The target is a bacterial chemotaxis protein.

Target sequence: MVTVDTAWTQQALDSLRVVRRKLYAIPESELGAMSLDDQVKYGDSLHQTGLAILKLEAAKLKGVNDQFKEKEEGLKDAAVRLESDASALADAVKIIRVISDGIKLVTNIVTLLR

Starting binder sequence: DRREYIRLFRAAFREFDAFADAVLEQVASGKITKKEARRLVRKQKKKLKRRFSKNGPVPPDDPAFKRFDLALPLIRDL

Structure prediction before any mutation:
Amino acid sequence: MVTVDTAWTQQALDSLRVVRRKLYAIPESELGAMSLDDQVKYGDSLHQTGLAILKLEAAKLKGVNDQFKEKEEGLKDAAVRLESDASALADAVKIIRVISDGIKLVTNIVTLLR
Amino acid sequence: DRREYIRLFRAAFREFDAFADAVLEQVASGKITKKEARRLVRKQKKKLKRRFSKNGPVPPDDPAFKRFDLALPLIRDL
């Protein structure tokens, strides 16, 4: 199913945009009260999530190649899992830590895009 | 003040994300080329980096915060 590759990228984008919304929804007062380490993780998570979204949107415009197609389902699975894990939590610090860890799987696959 | 730095950092990222989303939509609709999009993104990055660092708070004294430079989310392959 040739068009499935594009659908998986869109599913990953949908999930990552939810993740990004959760990061932006954390109140400034809670961010300011966090440890330095968690504030660093927050900034890194914002950066990596945003970069992944931008690279995937760019990939949609370029079309998918065989190299990316081989990883596309794994990318979707990682992004959907990240959304699910982050959405199951209410505590801002736990949300940041889950995203900080889980985004690495997404970025590892996204770095294959040129 | 770490709190103020993080607040300004998040605001700059939010503004950049919205800008990048709009630029990518313009490319997809054919209103601008990919080359024009890259030029616009580089220009916006410079604008935000200059605004963020000018009269802004001193970055926290932690090498990890060097990674939060607004220049890092470059779209090389747009």

All structures and binding effects here are predicted by computation, with no experimental measurement.

## Mutant 1

Problem: What do R10N and L24F, both in the binder's first helix, do to the starting template?

Solution: Predicted binding is about the same, so the template stays. Asn10 still hydrogen-bonds to target Tyr42 but loses arginine's salt bridge to Glu28 and bonds to the Tyr24 and Ile26 backbone. Binder Phe24 extends leucine's contact with target Glu57 to Leu54, Ala58 and Leu61. The binder shifts, and its Arg7 pairs with Glu28. Gains may offset losses.

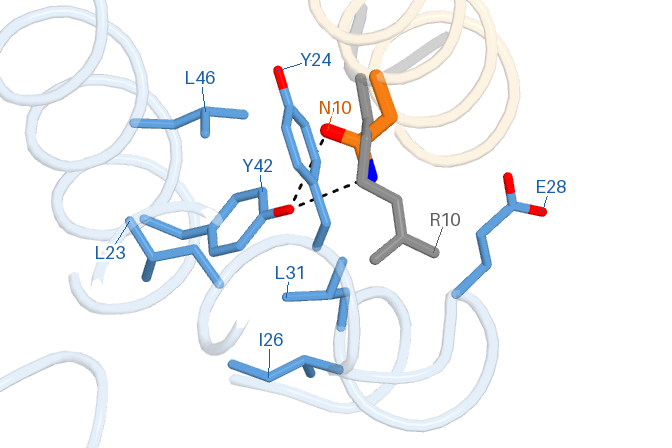
R10N near target Tyr24, Glu28 and Tyr42, with the old side chain gray, the new one orange and target residues blue. In every panel, a dashed line is a polar contact in that particular model; only those that persist from model to model count as bonds in the text.

## Mutant 2

Problem: How does I6F, early in the first helix, compare with the template?

Solution: The modelled interface is no better or worse. Like isoleucine, Phe6 rests against target Leu31 and Gln39, and it also reaches Tyr42. The ring fits without evident benefit and is not kept.

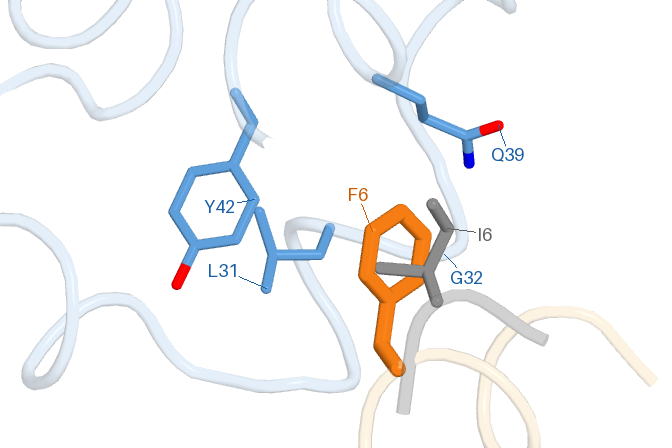
I6F beside target Leu31, Gln39 and Tyr42.

## Mutant 3

Problem: What follows from R14M in the first helix?

Solution: Predicted binding holds level, and Arg14 stays. Methionine cannot make arginine's side-chain hydrogen bond to the backbone of target Tyr24, but it keeps the packing and its own backbone bond to that residue. The lost bond appears dispensable.

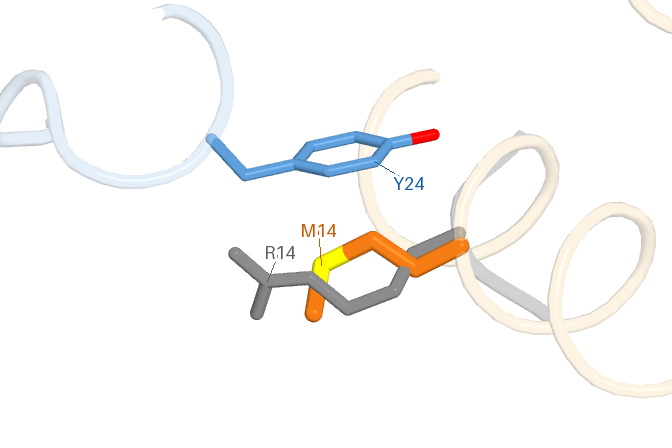
R14M beside target Tyr24.

## Mutant 4

Problem: How does the binder respond to R10F?

Solution: The mutant ties with the template by the score and is set aside. Phe10 lies against target Tyr42 and Gly43, giving up arginine's hydrogen bonds and its salt bridge to Glu28. Nonpolar packing may compensate for the polar links.

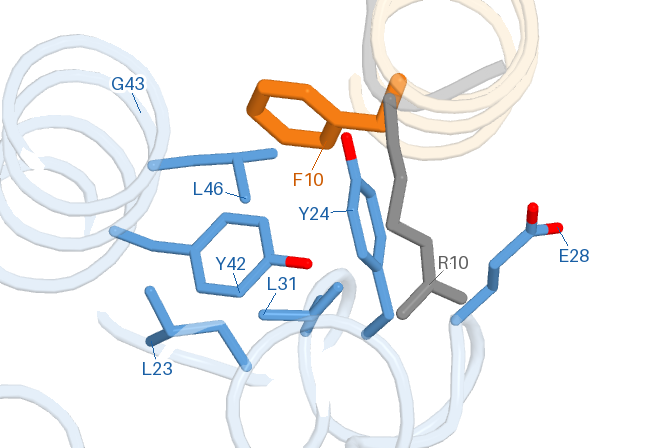
R10F near target Tyr24, Glu28, Tyr42 and Gly43.

## Mutant 5

Problem: What is the effect of F65M with L74A in the binder's third helix?

Solution: Predicted binding hardly moves, and neither is adopted. Met65 loses phenylalanine's contact with target Leu36. Ala74 grazes target Leu51 and Leu54, where leucine had no lasting contact. Neither large side chain seems essential in this template.

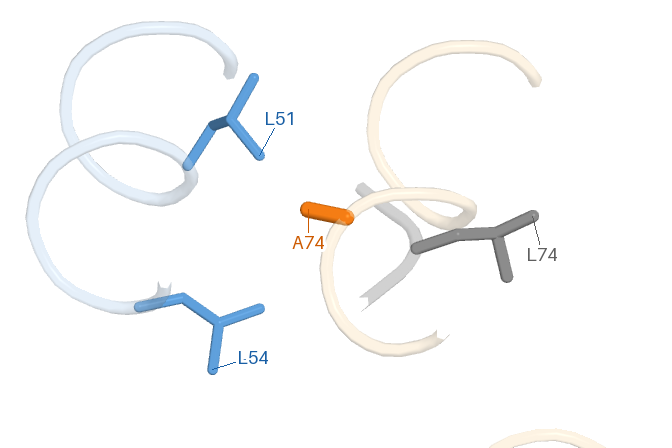
L74A near target Leu51 and Leu54.

## Mutant 6

Problem: What does F13H do in the first helix?

Solution: This mutant is predicted to bind better and becomes the template. His13 keeps the backbone hydrogen bond to target Tyr24 and packs against Leu46, whereas phenylalanine lay against His47. A smaller, more polar ring may suit this partly polar patch. The contacts alone do not explain the gain, since binder Ile6 also leaves target Gln39 and binder Arg10 loses its bond to Tyr42.

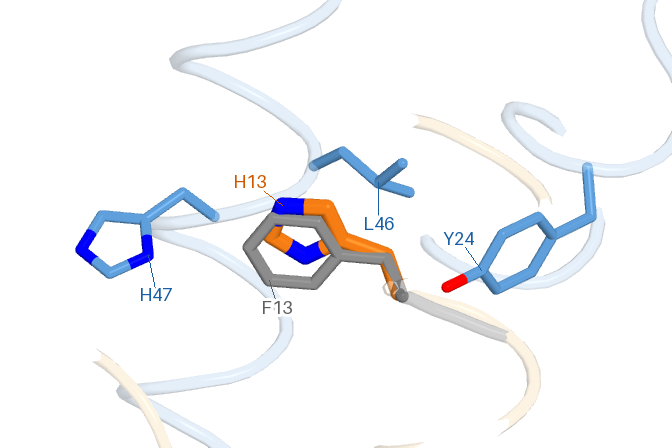
F13H among target Tyr24, Leu46 and His47.

## Mutant 7

Problem: How does L24F fare alone on the His13 template?

Solution: The two are about equal by the score, so Leu24 remains. Leucine touches target Leu54, while phenylalanine also covers Glu57, Ala58 and Leu61. Broader contact does not by itself improve the prediction.

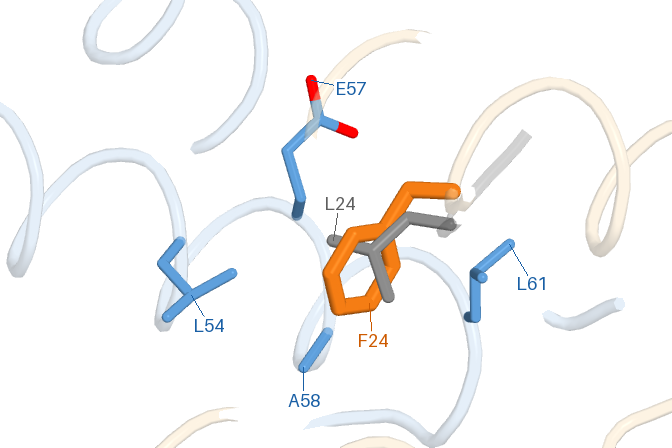
L24F against target Leu54, Glu57, Ala58 and Leu61.

## Mutant 8

Problem: What happens when R2F and R14L enter the first helix together?

Solution: The modelled interface deteriorates, and both are rejected. Phe2 packs on target Leu36 and Gln39 but cannot make arginine's hydrogen bonds to Gln39 and the Met34 backbone. Leu14 loses the side-chain bond to target Tyr24, and binder Ile6 leaves target Leu31. Because methionine was tolerated at position 14, suspicion falls on R2F, although it is not isolated.

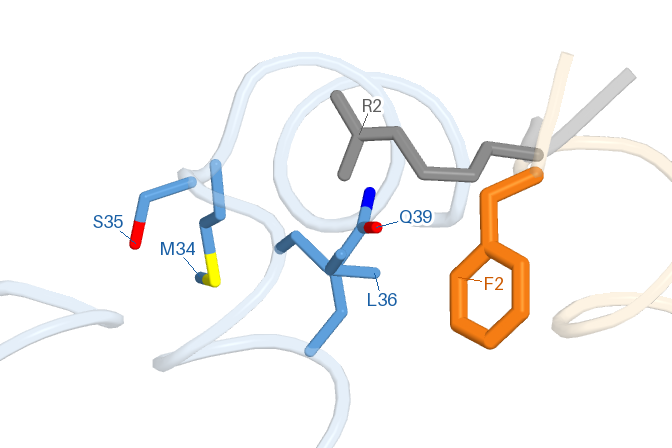
R2F near target Met34, Leu36 and Gln39.

## Mutant 9

Problem: What comes of the charge reversal K66E in the third helix?

Solution: Predicted binding is essentially unchanged, and the template stands. Glu66 reaches target His47, whereas lysine had no stable partner. Meanwhile binder Asp17 gains packing on target Tyr24, and binder Leu24 loses target Leu54. These small changes may cancel.

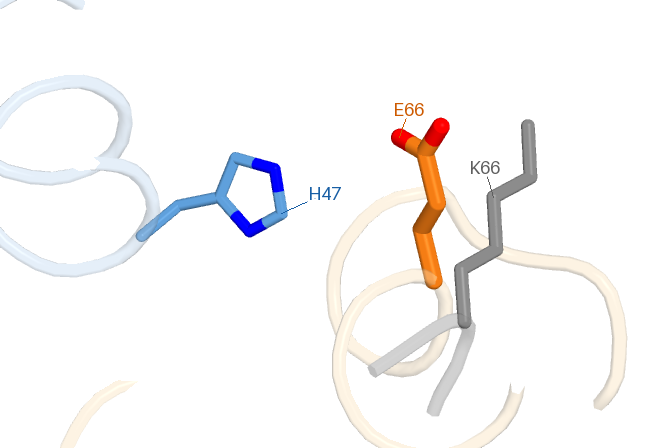
K66E beside target His47.

## Mutant 10

Problem: How do P60L in a binder loop and R67E in the third helix perform together?

Solution: The modelled interface improves, and both pass into the template. Arg67 lay against target His47 and Gly50, while Glu67 packs on His47 and hydrogen-bonds to it, a natural pairing of carboxylate and imidazole. Binder Arg10 regains its bond to target Tyr42, and binder Leu78 meets target Lys62. The His47 bond is a plausible cause. Position 60 has no persistent target contact before or after, but an indirect effect cannot be excluded.

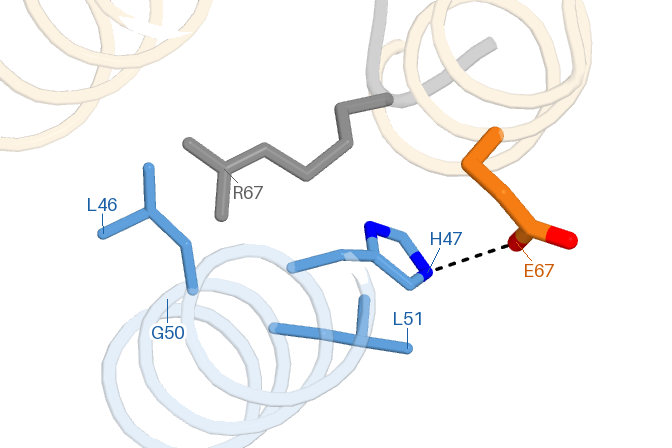
R67E near target His47 and Gly50.

## Mutant 11

Problem: What do the first-helix substitutions R3E and R10K do to this template?

Solution: The mutant is predicted to bind far worse and is discarded. Arg3 rested on target Gly32, whereas Glu3 lies against Glu28 and Ser29, bringing two acids together. Lys10 keeps the bonds to the target's Tyr24 and Ile26 backbone and forms a salt bridge with Glu28, but loses Leu31 and Tyr42. Binder Arg2 also stops packing on target Leu36 and Gln39. Either substitution could contribute.

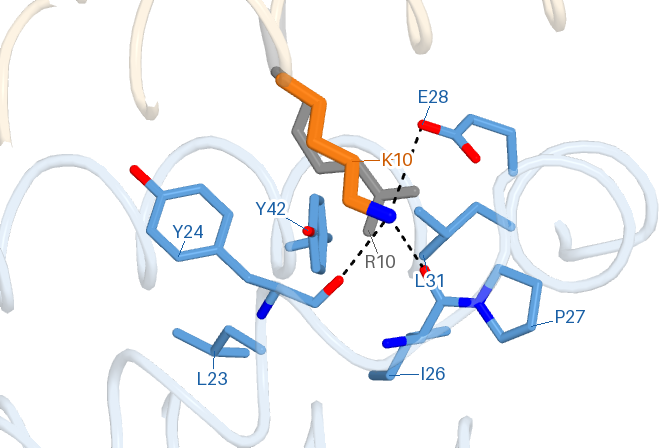
R10K among target Tyr24, Ile26, Glu28, Leu31 and Tyr42.

## Mutant 12

Problem: What results from pairing R3E with F9M in the same helix?

Solution: By the score the mutant is far inferior, so the template is retained. Glu3 touches target Gly32 as arginine did. Met9 adds target Tyr42 and Leu46 to phenylalanine's contact with Gly43, and binder Arg10 gains a salt bridge to Glu28. These contacts do not account for the drop, though an acid near target Glu28 may be unfavorable.

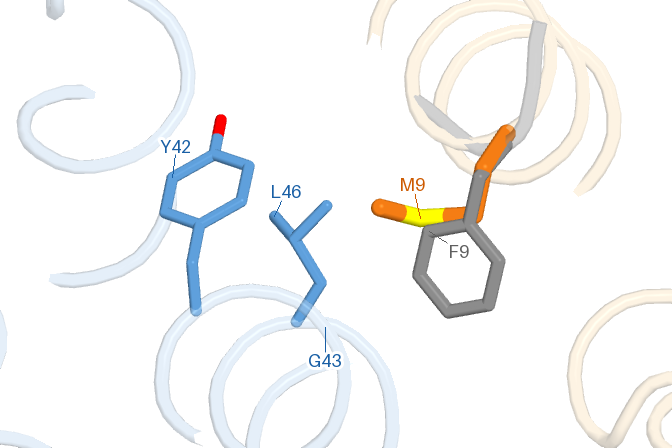
F9M against target Tyr42, Gly43 and Leu46.

## Mutant 13

Problem: How do P59K in the loop and D77N in the third helix affect the binder?

Solution: Predicted binding is worse, and neither is carried forward. Position 59 stays off the target, and Asn77 only brushes target Lys62, as aspartate did. Binder Ile75 loses target Leu54, while binder Leu70 gains Leu51. A looser loop or weaker attraction to Lys62 might be responsible, but the contacts leave the cause open.

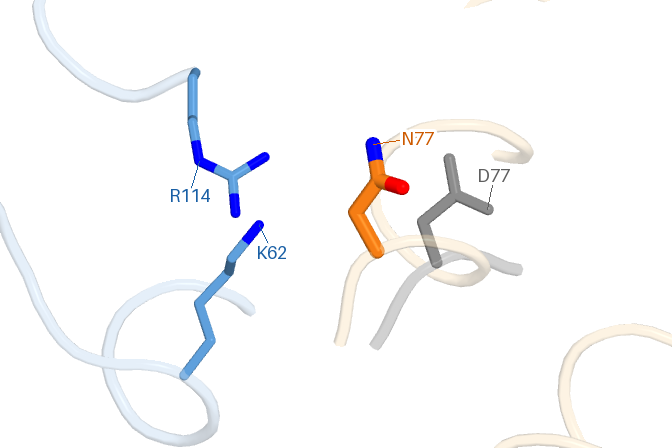
D77N near target Lys62 and Arg114.

## Mutant 14

Problem: What is the outcome of combining R3E and K66E?

Solution: The modelled interface deteriorates sharply, and the template stays. Glu3 keeps the contact with target Gly32, position 66 has no lasting partner either way, and binder Arg10 pairs with target Glu28. With so little contact change, the cause may be electrostatic, as both substitutions turn a positive charge negative.

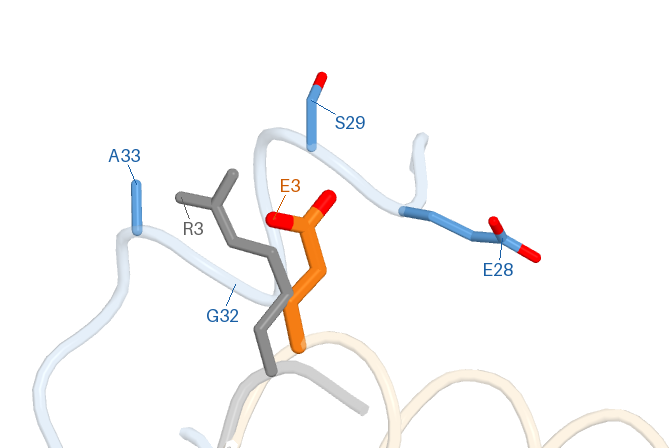
R3E near target Glu28, Ser29 and Gly32.

## Mutant 15

Problem: How does L24F fare now that the template carries Leu60 and Glu67?

Solution: It is predicted to bind worse, so leucine is kept. Phe24 adds target Ala58 and Leu61 to leucine's Leu54 and Glu57. However, binder Ile75 loses Leu54, and binder Arg10 loses its bond to target Tyr42. The ring, neutral earlier, may crowd the third helix in this template.

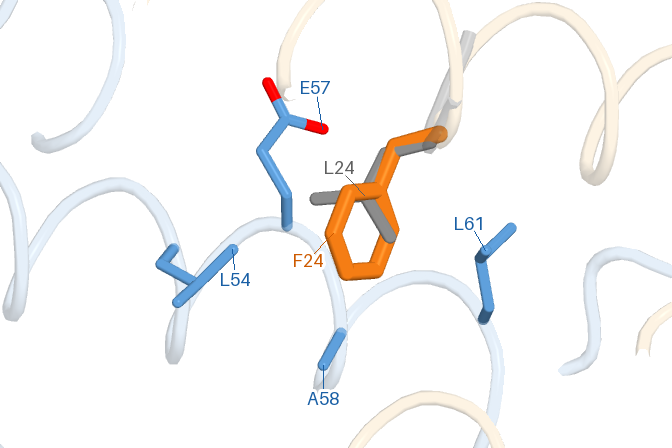
L24F beside target Leu54, Glu57, Ala58 and Leu61.

## Mutant 16

Problem: What does R3E do by itself?

Solution: The mutant is inferior by the score and is not adopted. Glu3 leaves target Gly32 and only skims Glu28 and Ser29, while binder Arg10 gains a salt bridge to Glu28. The charge reversal alone is therefore costly, plausibly through repulsion from Glu28. The larger drops in the paired mutants suggest that the accompanying substitutions add to the cost.

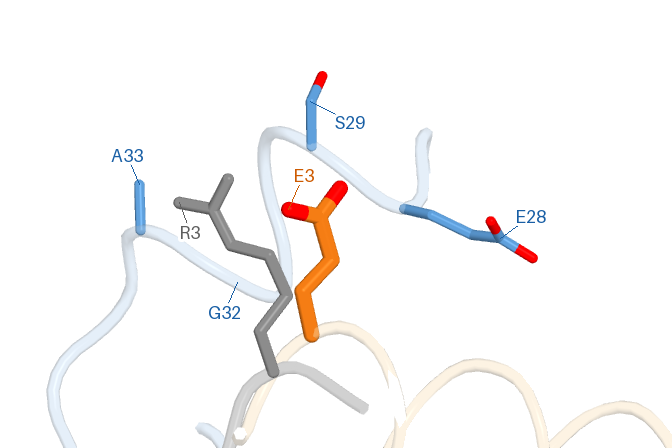
R3E beside target Glu28, Ser29 and Gly32.

## What the target wants

The best design is mutant 10, which carries F13H, P60L and R67E. It is predicted to bind far better than the starting binder, and its interface is modelled with confidence.

Final binder sequence: DRREYIRLFRAAHREFDAFADAVLEQVASGKITKKEARRLVRKQKKKLKRRFSKNGPVPLDDPAFKEFDLALPLIRDL

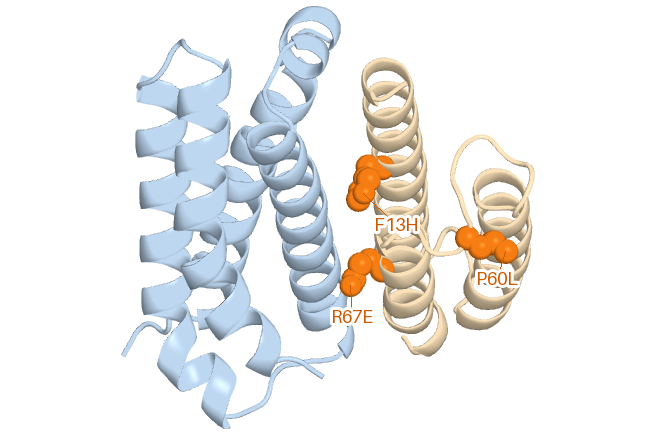
The final complex, with the target pale blue, the binder pale orange and side chains that differ from the start as orange spheres.

The predictions favor a first helix rich in polar contacts. Binder Arg2 hydrogen-bonds to target Met34 and Gln39, and Arg3 and Arg7 supply positive charge around target Glu28. Binder Arg10, His13, Arg14 and Asp17 gather around target Tyr24, with histidine preferred to phenylalanine at position 13. Arg10 and Arg14 proved replaceable in the starting template. Binder Asp17 and Asp21 form salt bridges with target Arg20, and Asp21 also with Arg17, though neither acid was varied.

In the third helix, the models favor a hydrogen-bond acceptor, Glu67, facing target His47, although it was tested only with Leu60. Aliphatic side chains at binder positions 24, 27, 74, 75 and 78 cover the target patch around Leu54, Ala58 and Leu61.

The predictions argue most clearly against glutamate at binder position 3, and also against the pairs R2F with R14L and P59K with D77N. Extra aromatic bulk brings no predicted gain at position 6 or 24, and at 24 it is a liability in the best design.